# Fitting an antibody to a bacterial EndoU nuclease domain

The target is an EndoU nuclease domain-containing protein from Bacillota bacteria, and the sequence used here may be just one domain of it. The site spans a short helix, the loops on either side and neighboring strands. The binder is an antibody Fv with a heavy chain (HC) and a light chain (LC).

Target sequence: MNIEKTYPNGVRTGNVPHHKTPSKRTGIGQSWFPENWTSKDIETAGQHIASQPNFASAKNGEVIFGDYNGVRVGVIKTDGKIGTIFPDGTKQP

Starting design: VH: EVQLVQSGAEVKKPGSSVKVSCKASGYNFNKGAISWVRQAPGQGLEWMGEIIPKYDKTYYAQKFQGRVTITADESTSTAYMELSSLRSEDTAVYYCARFSAAEPSFDYWGQGTLVTVSS VL: NFMLTQPHSVSESPGKTVTISCTRSSGSIIDNDVQWYQQRPGSAPTTVIYRYAMRPSGVPDRFSGSIDSSSNSASLTISGLKTEDEADYYCQSADDDLEEFVFGGGTKLTVL

Backbone model:
């Protein structure tokens, strides 16, 4: 993995050379939560974002953003539920 | 401002080759990838391949494997696409485009280069 | 590998709402993000939606995107249609097996 940027909160962006997904091969096409976040922290962040009123009214495919423990977190609503949970690679507090 | 400026239109005979250039400015050429996308008259967009200049690494669509060569010159921030063994169905507008990894999309496109293949 | 299938054309009156579908033929629509591009005659495409539903700066909020896993599709919805929305629209995703970007066949939107 190539780290191109580390935000002060520990969110990192970068790429994985020769990744099979074209968008992840260069630049900041991949983002990672802070290294000290566990899978439970990520899951809890997703649940926090999904508790926001705008998640309930969102369409499937919509990305809902919110802040959890100093990280700007995005959640893709999928089939009425929490789908992908990711840190915003373009904006952090 | 990001700009991609392409070479001018070309008229080619079947069986020949064409090489289209794409000069990039307004960003770090080595931090991105340049794709080539073509569009035949009245038809849809068709991804041909990309180059990652930092690593001199190319990826080609399976349809064009063996006929397309994509290169880059870092010193001039210019990408090139060469298509060989031209046929009439290769008549198209050829675009270069940058894929923005941060907001994943083709966010900047060249003006397009019309390549006409006629007998 | 897979195809992205769009209706060939759609039409609707100014002020109304139109939805353009983009159906993935194999694998899942949620495996790879979907972008949408607008292309006016004689011009290069421009992005109106990325990552299923995100709008780039400067794109009006009457453009929205969504997905439907049961039909394995993404959709672009344009509300409050304006005559300047008359254009071709393309969805785009990626095929991880071929390591390629993939465009849908395109949809001609006519605003009557």
């Amino acid at each position: 993995m190539n780290i191109e940027k580390t935000y002060p909160n520990g969110v990192r962006t970068g790429n994985v050379p020769h990744h099979k997904t074209p968008s992840k091969r260069t630049g900041i096409g991949q983002s990672w939560f802070p290294e000290n976040w566990t899978s439970k922290d990520i899951e809890t962040a997703g649940q926090h974002i999904a508790s926001q009123p705008n998640f309930a009214s969102a369409k499937n495919g919509e990305v809902i953003f919110g802040d959890y423990n100093g990280v700007r977190v995005g959640v893709i609503k999928t089939d009425g539920k929490i789908g992908t949970i990711f840190p915003d690679g373009t904006k952090q507090p | 401002e990001v700009q991609l400026v392409q070479s001018g239109a070309e008229v080619k005979k079947p069986g020949s080759s064409v090489k289209v250039s794409c000069k990039a400015s307004g960003y770090n050429f080595n931090k991105g990838a340049i794709s080539w996308v073509r569009q035949a008259p009245g038809q849809g967009l068709e991804w041909m391949g990309e180059i990652i200049p930092k690593y001199d690494k190319t990826y080609y669509a399976q349809k064009f494997q063996g006929r397309v060569t994509i290169t880059a010159d870092e010193s001039t921030s210019t990408a090139y696409m060469e298509l060989s063994s031209l046929r009439s169905e290769d008549t198209a507008v050829y675009y270069c485009a940058r894929f923005s990894a941060a907001e994943p999309s083709f966010d900047y496109w060249g003006q397009g280069t019309l390549v006409t293949v006629s007998s | 590998n897979f195809m992205l299938t769009q209706p060939h054309s759609v039409s609707e009156s100014p002020g109304k709402t139109v939805t353009i579908s983009c159906t993935r033929s194999s694998g899942s629509i949620i495996d790879n993000d979907v972008q949408w591009y607008q292309q006016r005659p004689g011009s290069a495409p421009t992005t109106v939606i990325y990552r299923y539903a995100m709008r780039p700066s400067g794109v009006p909020d009457r453009f929205s995107g969504s997905i439907d896993s049961s039909s394995n599709s993404a959709s672009l919805t344009i509300s409050g249609l304006k005559t300047e929305d008359e254009a071709d629209y393309y969805c785009q995703s990626a095929d991880d097996d071929l390591e390629e970007f993939v465009f849908g066949g395109g949809t001609k939107l006519t605003v009557l």

Binder residues always carry HC or LC, and unprefixed residues belong to the target. Numbering runs sequentially along each chain, without an antibody numbering scheme. Every structure and change in binding described here is predicted, not measured. Each candidate is built from and compared with the template, the best design so far, which stays in place unless a candidate improves on it.

## The light chain loops and the target's helix

Candidate 1 combines LC R51K and LC A53K, and is predicted to strongly destabilize the complex. In the template, these CDR-L2 residues rest against F86 and E62, respectively. A lysine near acidic E62 looks attractive on paper, but the candidate cannot be placed reliably on the target, so there are no new contacts to explain the result.

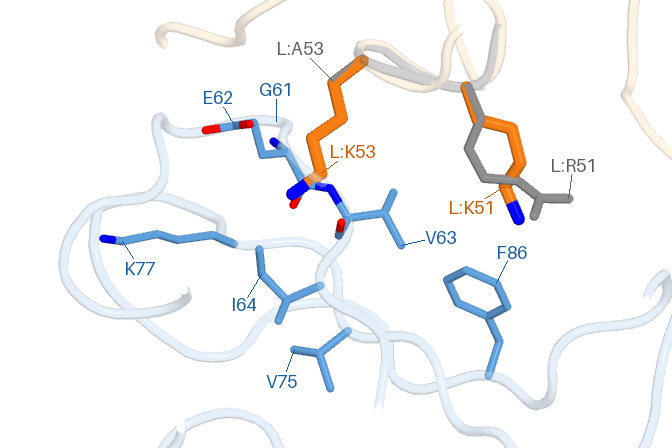
LC R51K and LC A53K overlaid on the template's pose near E62 and F86, with old side chains gray, new ones orange and target residues blue. Dashes in these pictures mark polar contacts in a single prediction; a bond that most other predictions lack is treated as absent in the text.

Candidate 2, with LC Y52F and LC A94D, is predicted to stabilize the complex and becomes the template. In CDR-L3, the alanine only leaned on P22, whereas the aspartate also reaches T21 and hydrogen bonds to the backbone and side chain of S23. A carboxylate suits the exposed amides at the start of a helix, which may explain the gain. However, LC F52 arrives with it, keeping I76 and losing G61, so the credit cannot be divided.

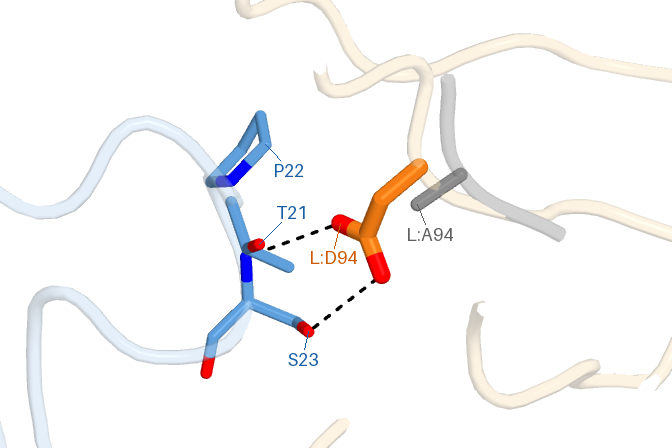
LC A94D beside T21, P22 and S23.

Candidate 3 brings LC R51N, LC A53H and LC D94L, a set predicted to be very harmful. Leucine cannot reproduce the aspartate's bonds to S23, and the arginine that bonded to the G29 backbone is gone. Either loss could matter, but no dependable pose emerges to show what replaces them.

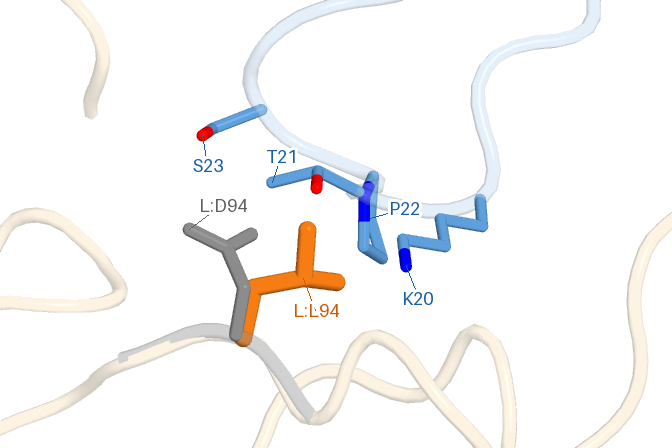
LC D94L overlaid on the template's pose, near T21, P22 and S23.

In candidate 4, HC F99Y and LC D94G are predicted to destabilize the complex. The CDR-H3 tyrosine sits against S23 as the phenylalanine did. Glycine gives up the S23 hydrogen bonds and only grazes P22, while the salt bridge from LC E99 to R25 also disappears. These polar losses seem the likelier cause.

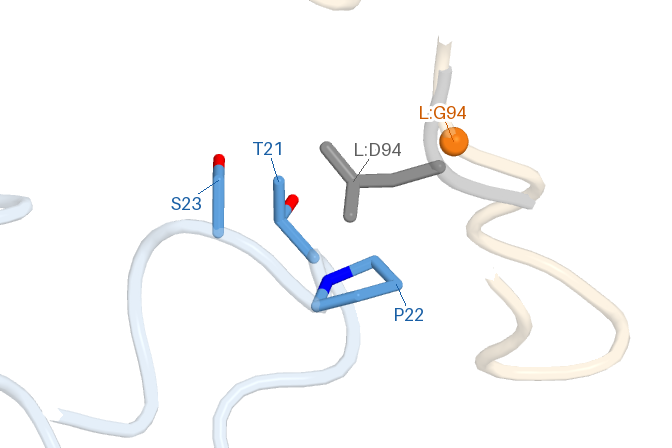
LC D94G with T21, P22 and S23.

## The heavy chain loops and the surroundings of R25

Candidate 5 carries HC K31R, HC E50K and HC A101I, which together are predicted to be harmful. HC R31 keeps the salt bridge to E4, and HC I101 keeps a backbone bond to I28. The probable trouble is in CDR-H2: HC K50 bonds to the P22 backbone, but puts a positive charge beside R25 where the glutamate made a salt bridge.

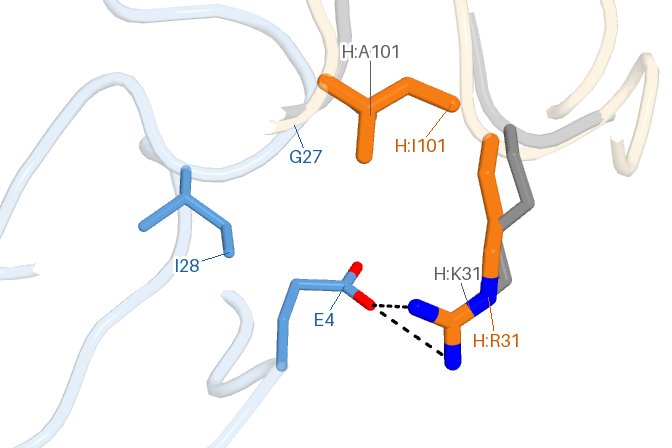
HC A101I and HC K31R with E4, G27 and I28.

For candidate 6, HC F99Y, HC F106Q and LC N32D are predicted to be helpful, and all three join the template. The ring at HC 99 moves from S23 to T26 and I28. HC Q106 has no lasting contact, and LC D32 merely brushes T21, like their predecessors. Elsewhere, HC Y59 gains a bond to the P17 backbone and HC S100 one to E4, while HC K31 loses its salt bridge. The benefit may lie in this broader resettling of the heavy chain.

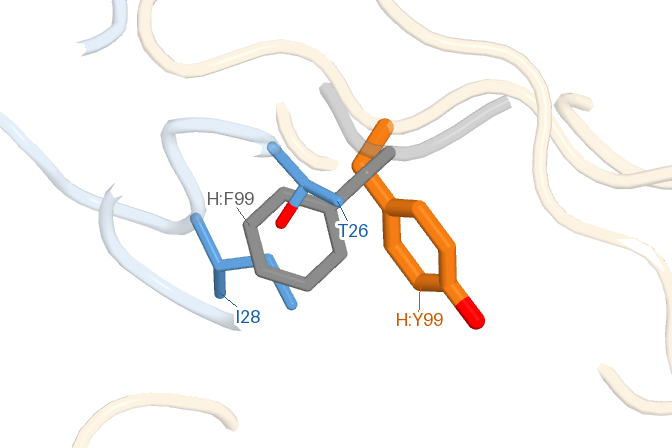
HC F99Y near T26 and I28, with the old binder overlaid on the new pose.

Candidate 7 pairs LC A53R with LC E99Y and is predicted to destabilize the complex severely. The CDR-L3 tyrosine retains the K20 contact and a backbone hydrogen bond with R25, but a neutral ring cannot form the salt bridge. The arginine trades E62 for G61 and V63, while LC I67 loses its backbone bond to N60. Lost charge pairing and crowding around CDR-L2 are both plausible causes.

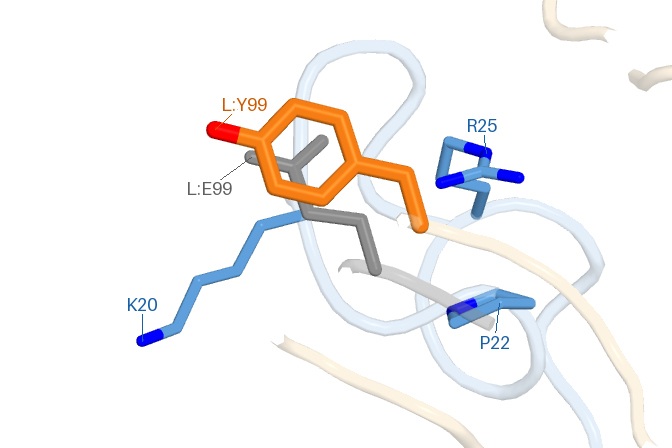
LC E99Y next to K20, P22 and R25.

Candidate 8 changes CDR-H3 with HC A102S and HC P104E. The pair is predicted to be harmless but no improvement, so it is not kept. The serine meets K5 and T13 in place of the alanine's backbone bond to E4, perhaps an even trade. The proline only skimmed G29 and T90, and the glutamate finds no regular partner.

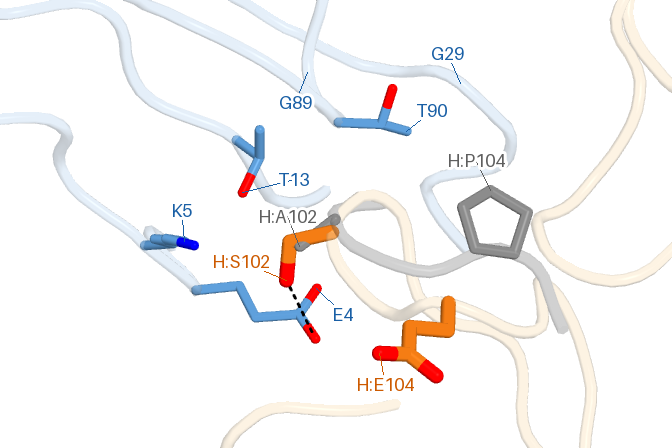
HC A102S and HC P104E with E4, K5, T13, G29 and T90.

## The target's N-terminal strand and the I28 loop

HC K31I and LC D97E make up candidate 9, which is predicted to stabilize the complex and takes over as the template. In CDR-H1, the lysine bonded to the I3 backbone and lay against E4. The isoleucine instead rests on N2, with its backbone hydrogen bonding to N2 and N15. LC 97 stays off the target before and after, so a better seated CDR-H1 is the likelier explanation, though it is not tested alone.

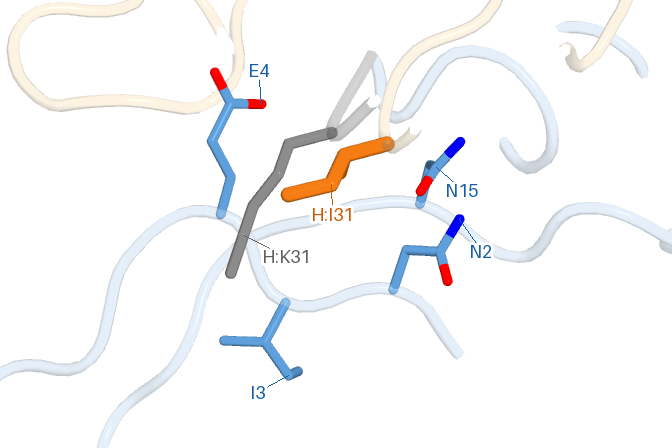
HC K31I among N2, I3, E4 and N15.

Candidate 10 introduces HC S105Y and LC Q35W, and the predicted effect is very harmful. The tryptophan contacts I28 as the glutamine did, and the tyrosine now converges on the same residue. Meanwhile HC I31 loses its hold on N2 and N15. The added rings may overfill the space around I28 and displace the heavy chain.

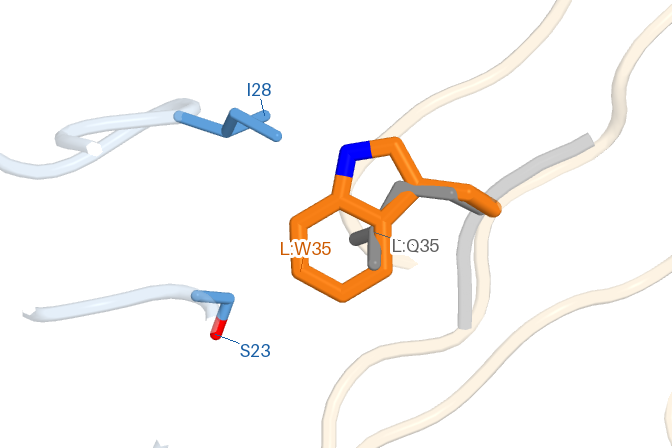
LC Q35W with S23 and I28.

With HC A101L and LC A53H, candidate 11 is predicted to strongly destabilize the complex. HC A101 fitted against E4, T13 and G14; leucine keeps E4 and reaches N15, but loses G14 and the backbone bond with T13. The histidine gains contact with G61, V63 and I76, yet LC I30 comes away from T78. Both alanines may occupy places where extra bulk costs the neighbors their contacts.

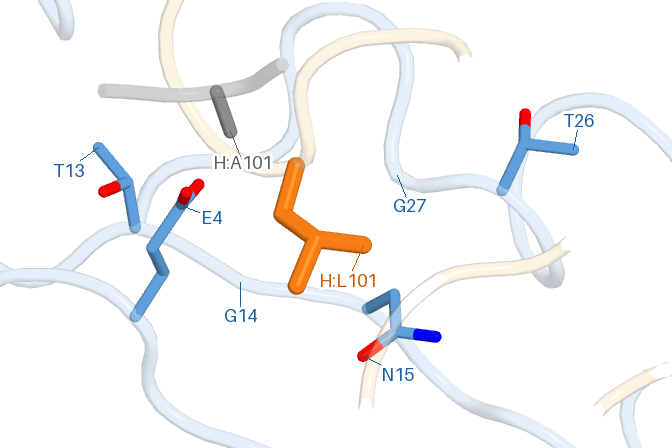
HC A101L near E4, T13, G14 and N15.

Candidate 12 restores two starting residues through HC I31K and LC D94A, and is predicted to be highly harmful. The lysine makes only glancing contact with the strand, without the backbone bonds to N2 and N15. The alanine retains P22 but cannot bond to S23. LC D32 picks up a bond to S23, apparently too little to compensate.

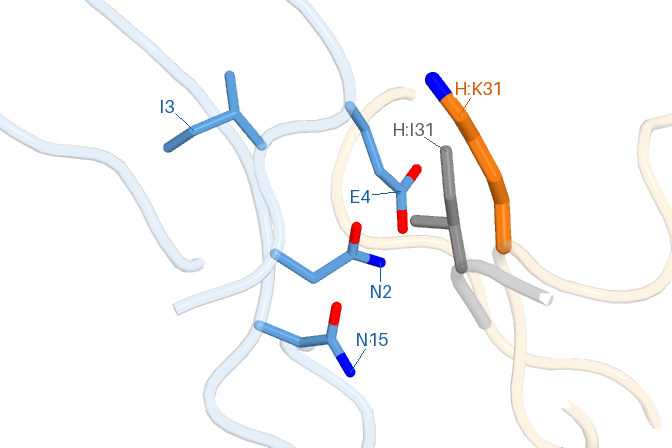
HC I31K alongside N2, I3, E4 and N15.

In candidate 13, HC I31T and HC Y99F are predicted to destabilize the complex greatly. Threonine is branched like isoleucine but smaller and more polar, and it preserves only the backbone bond to N2. The phenylalanine keeps I28 while shifting from G27 to T26, and HC A101 loses its bond to T13. These modest chemical changes appear to loosen both CDR-H1 and CDR-H3.

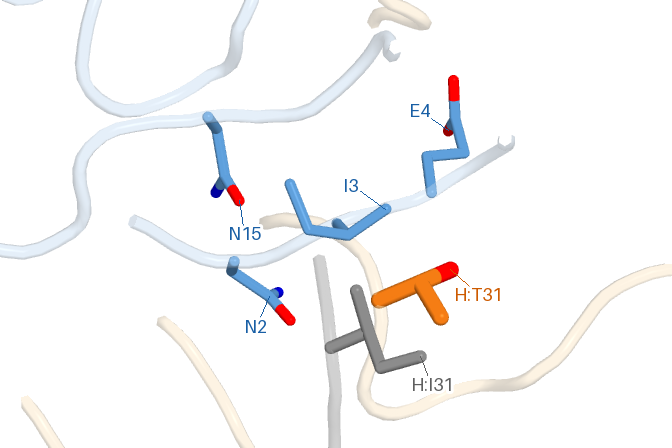
HC I31T with N2, I3, E4 and N15.

## CDR-H2 and the loop from P17 to T21

Candidate 14 combines HC Y55H, HC Y99F and LC D96N. It is predicted to leave stability about unchanged, and the template stands. The histidine keeps P17 and exchanges H18 for a hydrogen bond to N2, while the asparagine holds T21 but releases K20. HC F99 shifts just as in candidate 13. This points toward the threonine as the main problem there, unless the new N2 bond offsets a cost here.

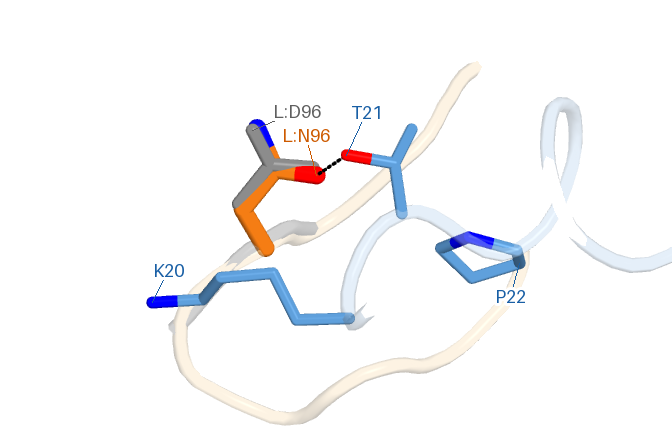
LC D96N beside K20, T21 and P22.

HC K57L and HC Y59T, in candidate 15, are predicted to be harmless, with no gain to carry forward. The leucine settles against P17 and H18, where the lysine hardly reached H18. The threonine stays on R25 but lacks the tyrosine's bond to the P17 backbone. Added nonpolar contact may balance the missing hydrogen bond.

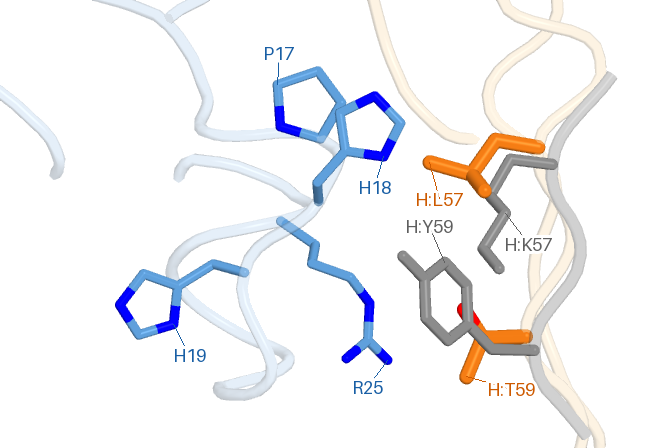
HC Y59T and HC K57L with P17, H18 and R25.

## Where both chains meet the stretch from R25 to G29

Candidate 16 makes the substitutions LC Y50L and LC E99L, which are predicted to be very harmful. At framework position LC 50, leucine keeps I28 but loses G29. At LC 99, it keeps K20 but loses both the salt bridge and the backbone bond with R25. As in candidate 7, nonpolar contact seems a poor replacement for the negative charge.

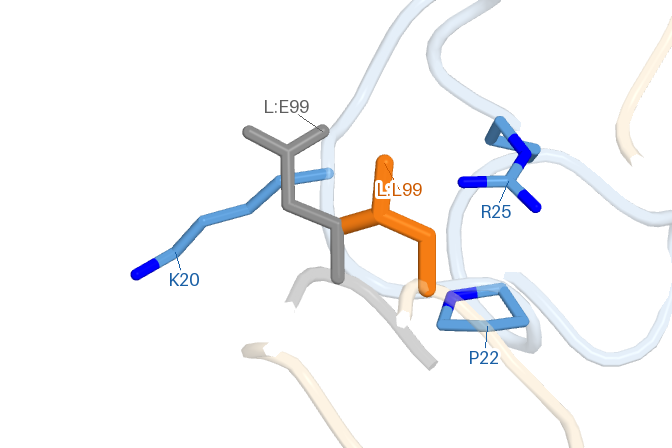
LC E99L near K20, P22 and R25.

Candidate 17, with HC Y59I, HC S100I and LC R51K, is predicted to destabilize the complex. HC I59 has no hydroxyl to offer the P17 backbone. HC I100 engages I28 in place of the serine's bond to E4, and HC A101 lets go of E4 too. The lysine retains the G29 backbone bond but not the I76 contact. The cost may be spread over all three substitutions.

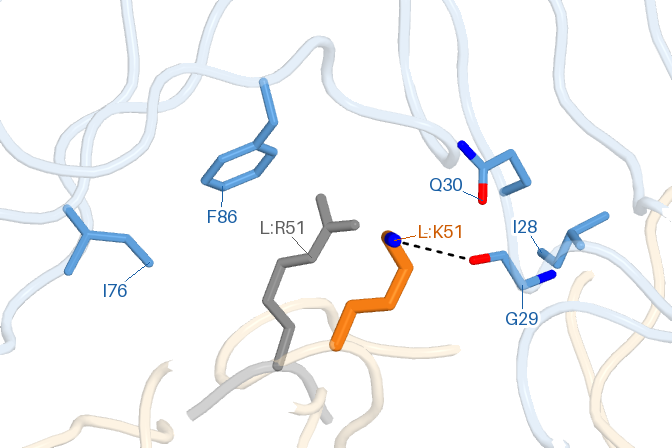
LC R51K with G29, I76 and F86.

In candidate 18, HC A101D and LC F101L are predicted to destabilize the complex sharply. The aspartate loses the alanine's backbone bonds with E4 and T13, touches G27, and brings its negative charge close to E4. In CDR-L3, the phenylalanine spanned P22, S23, T26 and I28, whereas leucine reaches only P22. Repulsion and reduced coverage probably both contribute.

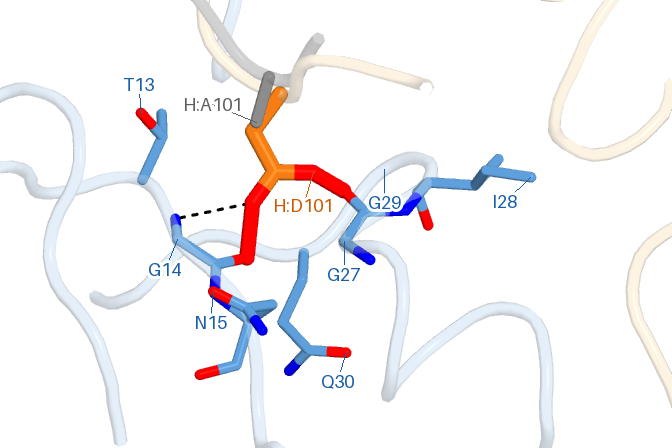
HC A101D among T13, G14, G27 and I28.

## What this target wants from a binder

The best design is candidate 9, predicted to form a far more stable complex than the starting antibody. It carries HC K31I, HC F99Y, HC F106Q, LC N32D, LC Y52F, LC A94D and LC D97E.

Final design: VH: EVQLVQSGAEVKKPGSSVKVSCKASGYNFNIGAISWVRQAPGQGLEWMGEIIPKYDKTYYAQKFQGRVTITADESTSTAYMELSSLRSEDTAVYYCARYSAAEPSQDYWGQGTLVTVSS VL: NFMLTQPHSVSESPGKTVTISCTRSSGSIIDDDVQWYQQRPGSAPTTVIYRFAMRPSGVPDRFSGSIDSSSNSASLTISGLKTEDEADYYCQSDDDELEEFVFGGGTKLTVL

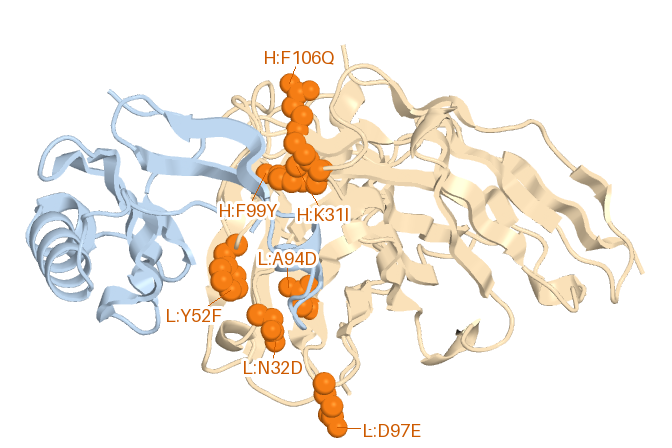
The whole final complex, with the target pale blue, the binder pale orange and side chains that differ from the start as orange spheres.

Around the helix, the predictions favor acidic side chains with specific partners: LC D94 for S23, and HC E50 and LC E99 for R25. They also favor aromatic cover of the helix and the following loop, from LC F101, LC Y50 and HC Y99, although phenylalanine at HC 99 is tolerated in one combination.

Along the strands, the preference is for a close backbone fit. Isoleucine at HC 31 accompanies backbone bonds to N2 and N15, small HC A101 nestles against E4 and T13, and HC S100 offers E4 a hydrogen bond. In CDR-L2, the favored designs retain arginine at LC 51 and alanine at LC 53. The CDR-H2 edge near P17 and H18 appears more forgiving.

The predictions argue against positive charge beside R25, negative charge beside E4, and removing the acids that face the helix. They also discourage bulk at LC 53 or HC 101 and extra rings around I28. Because every candidate changes several residues, these preferences are inferences, firmest where different substitutions at one position point the same way.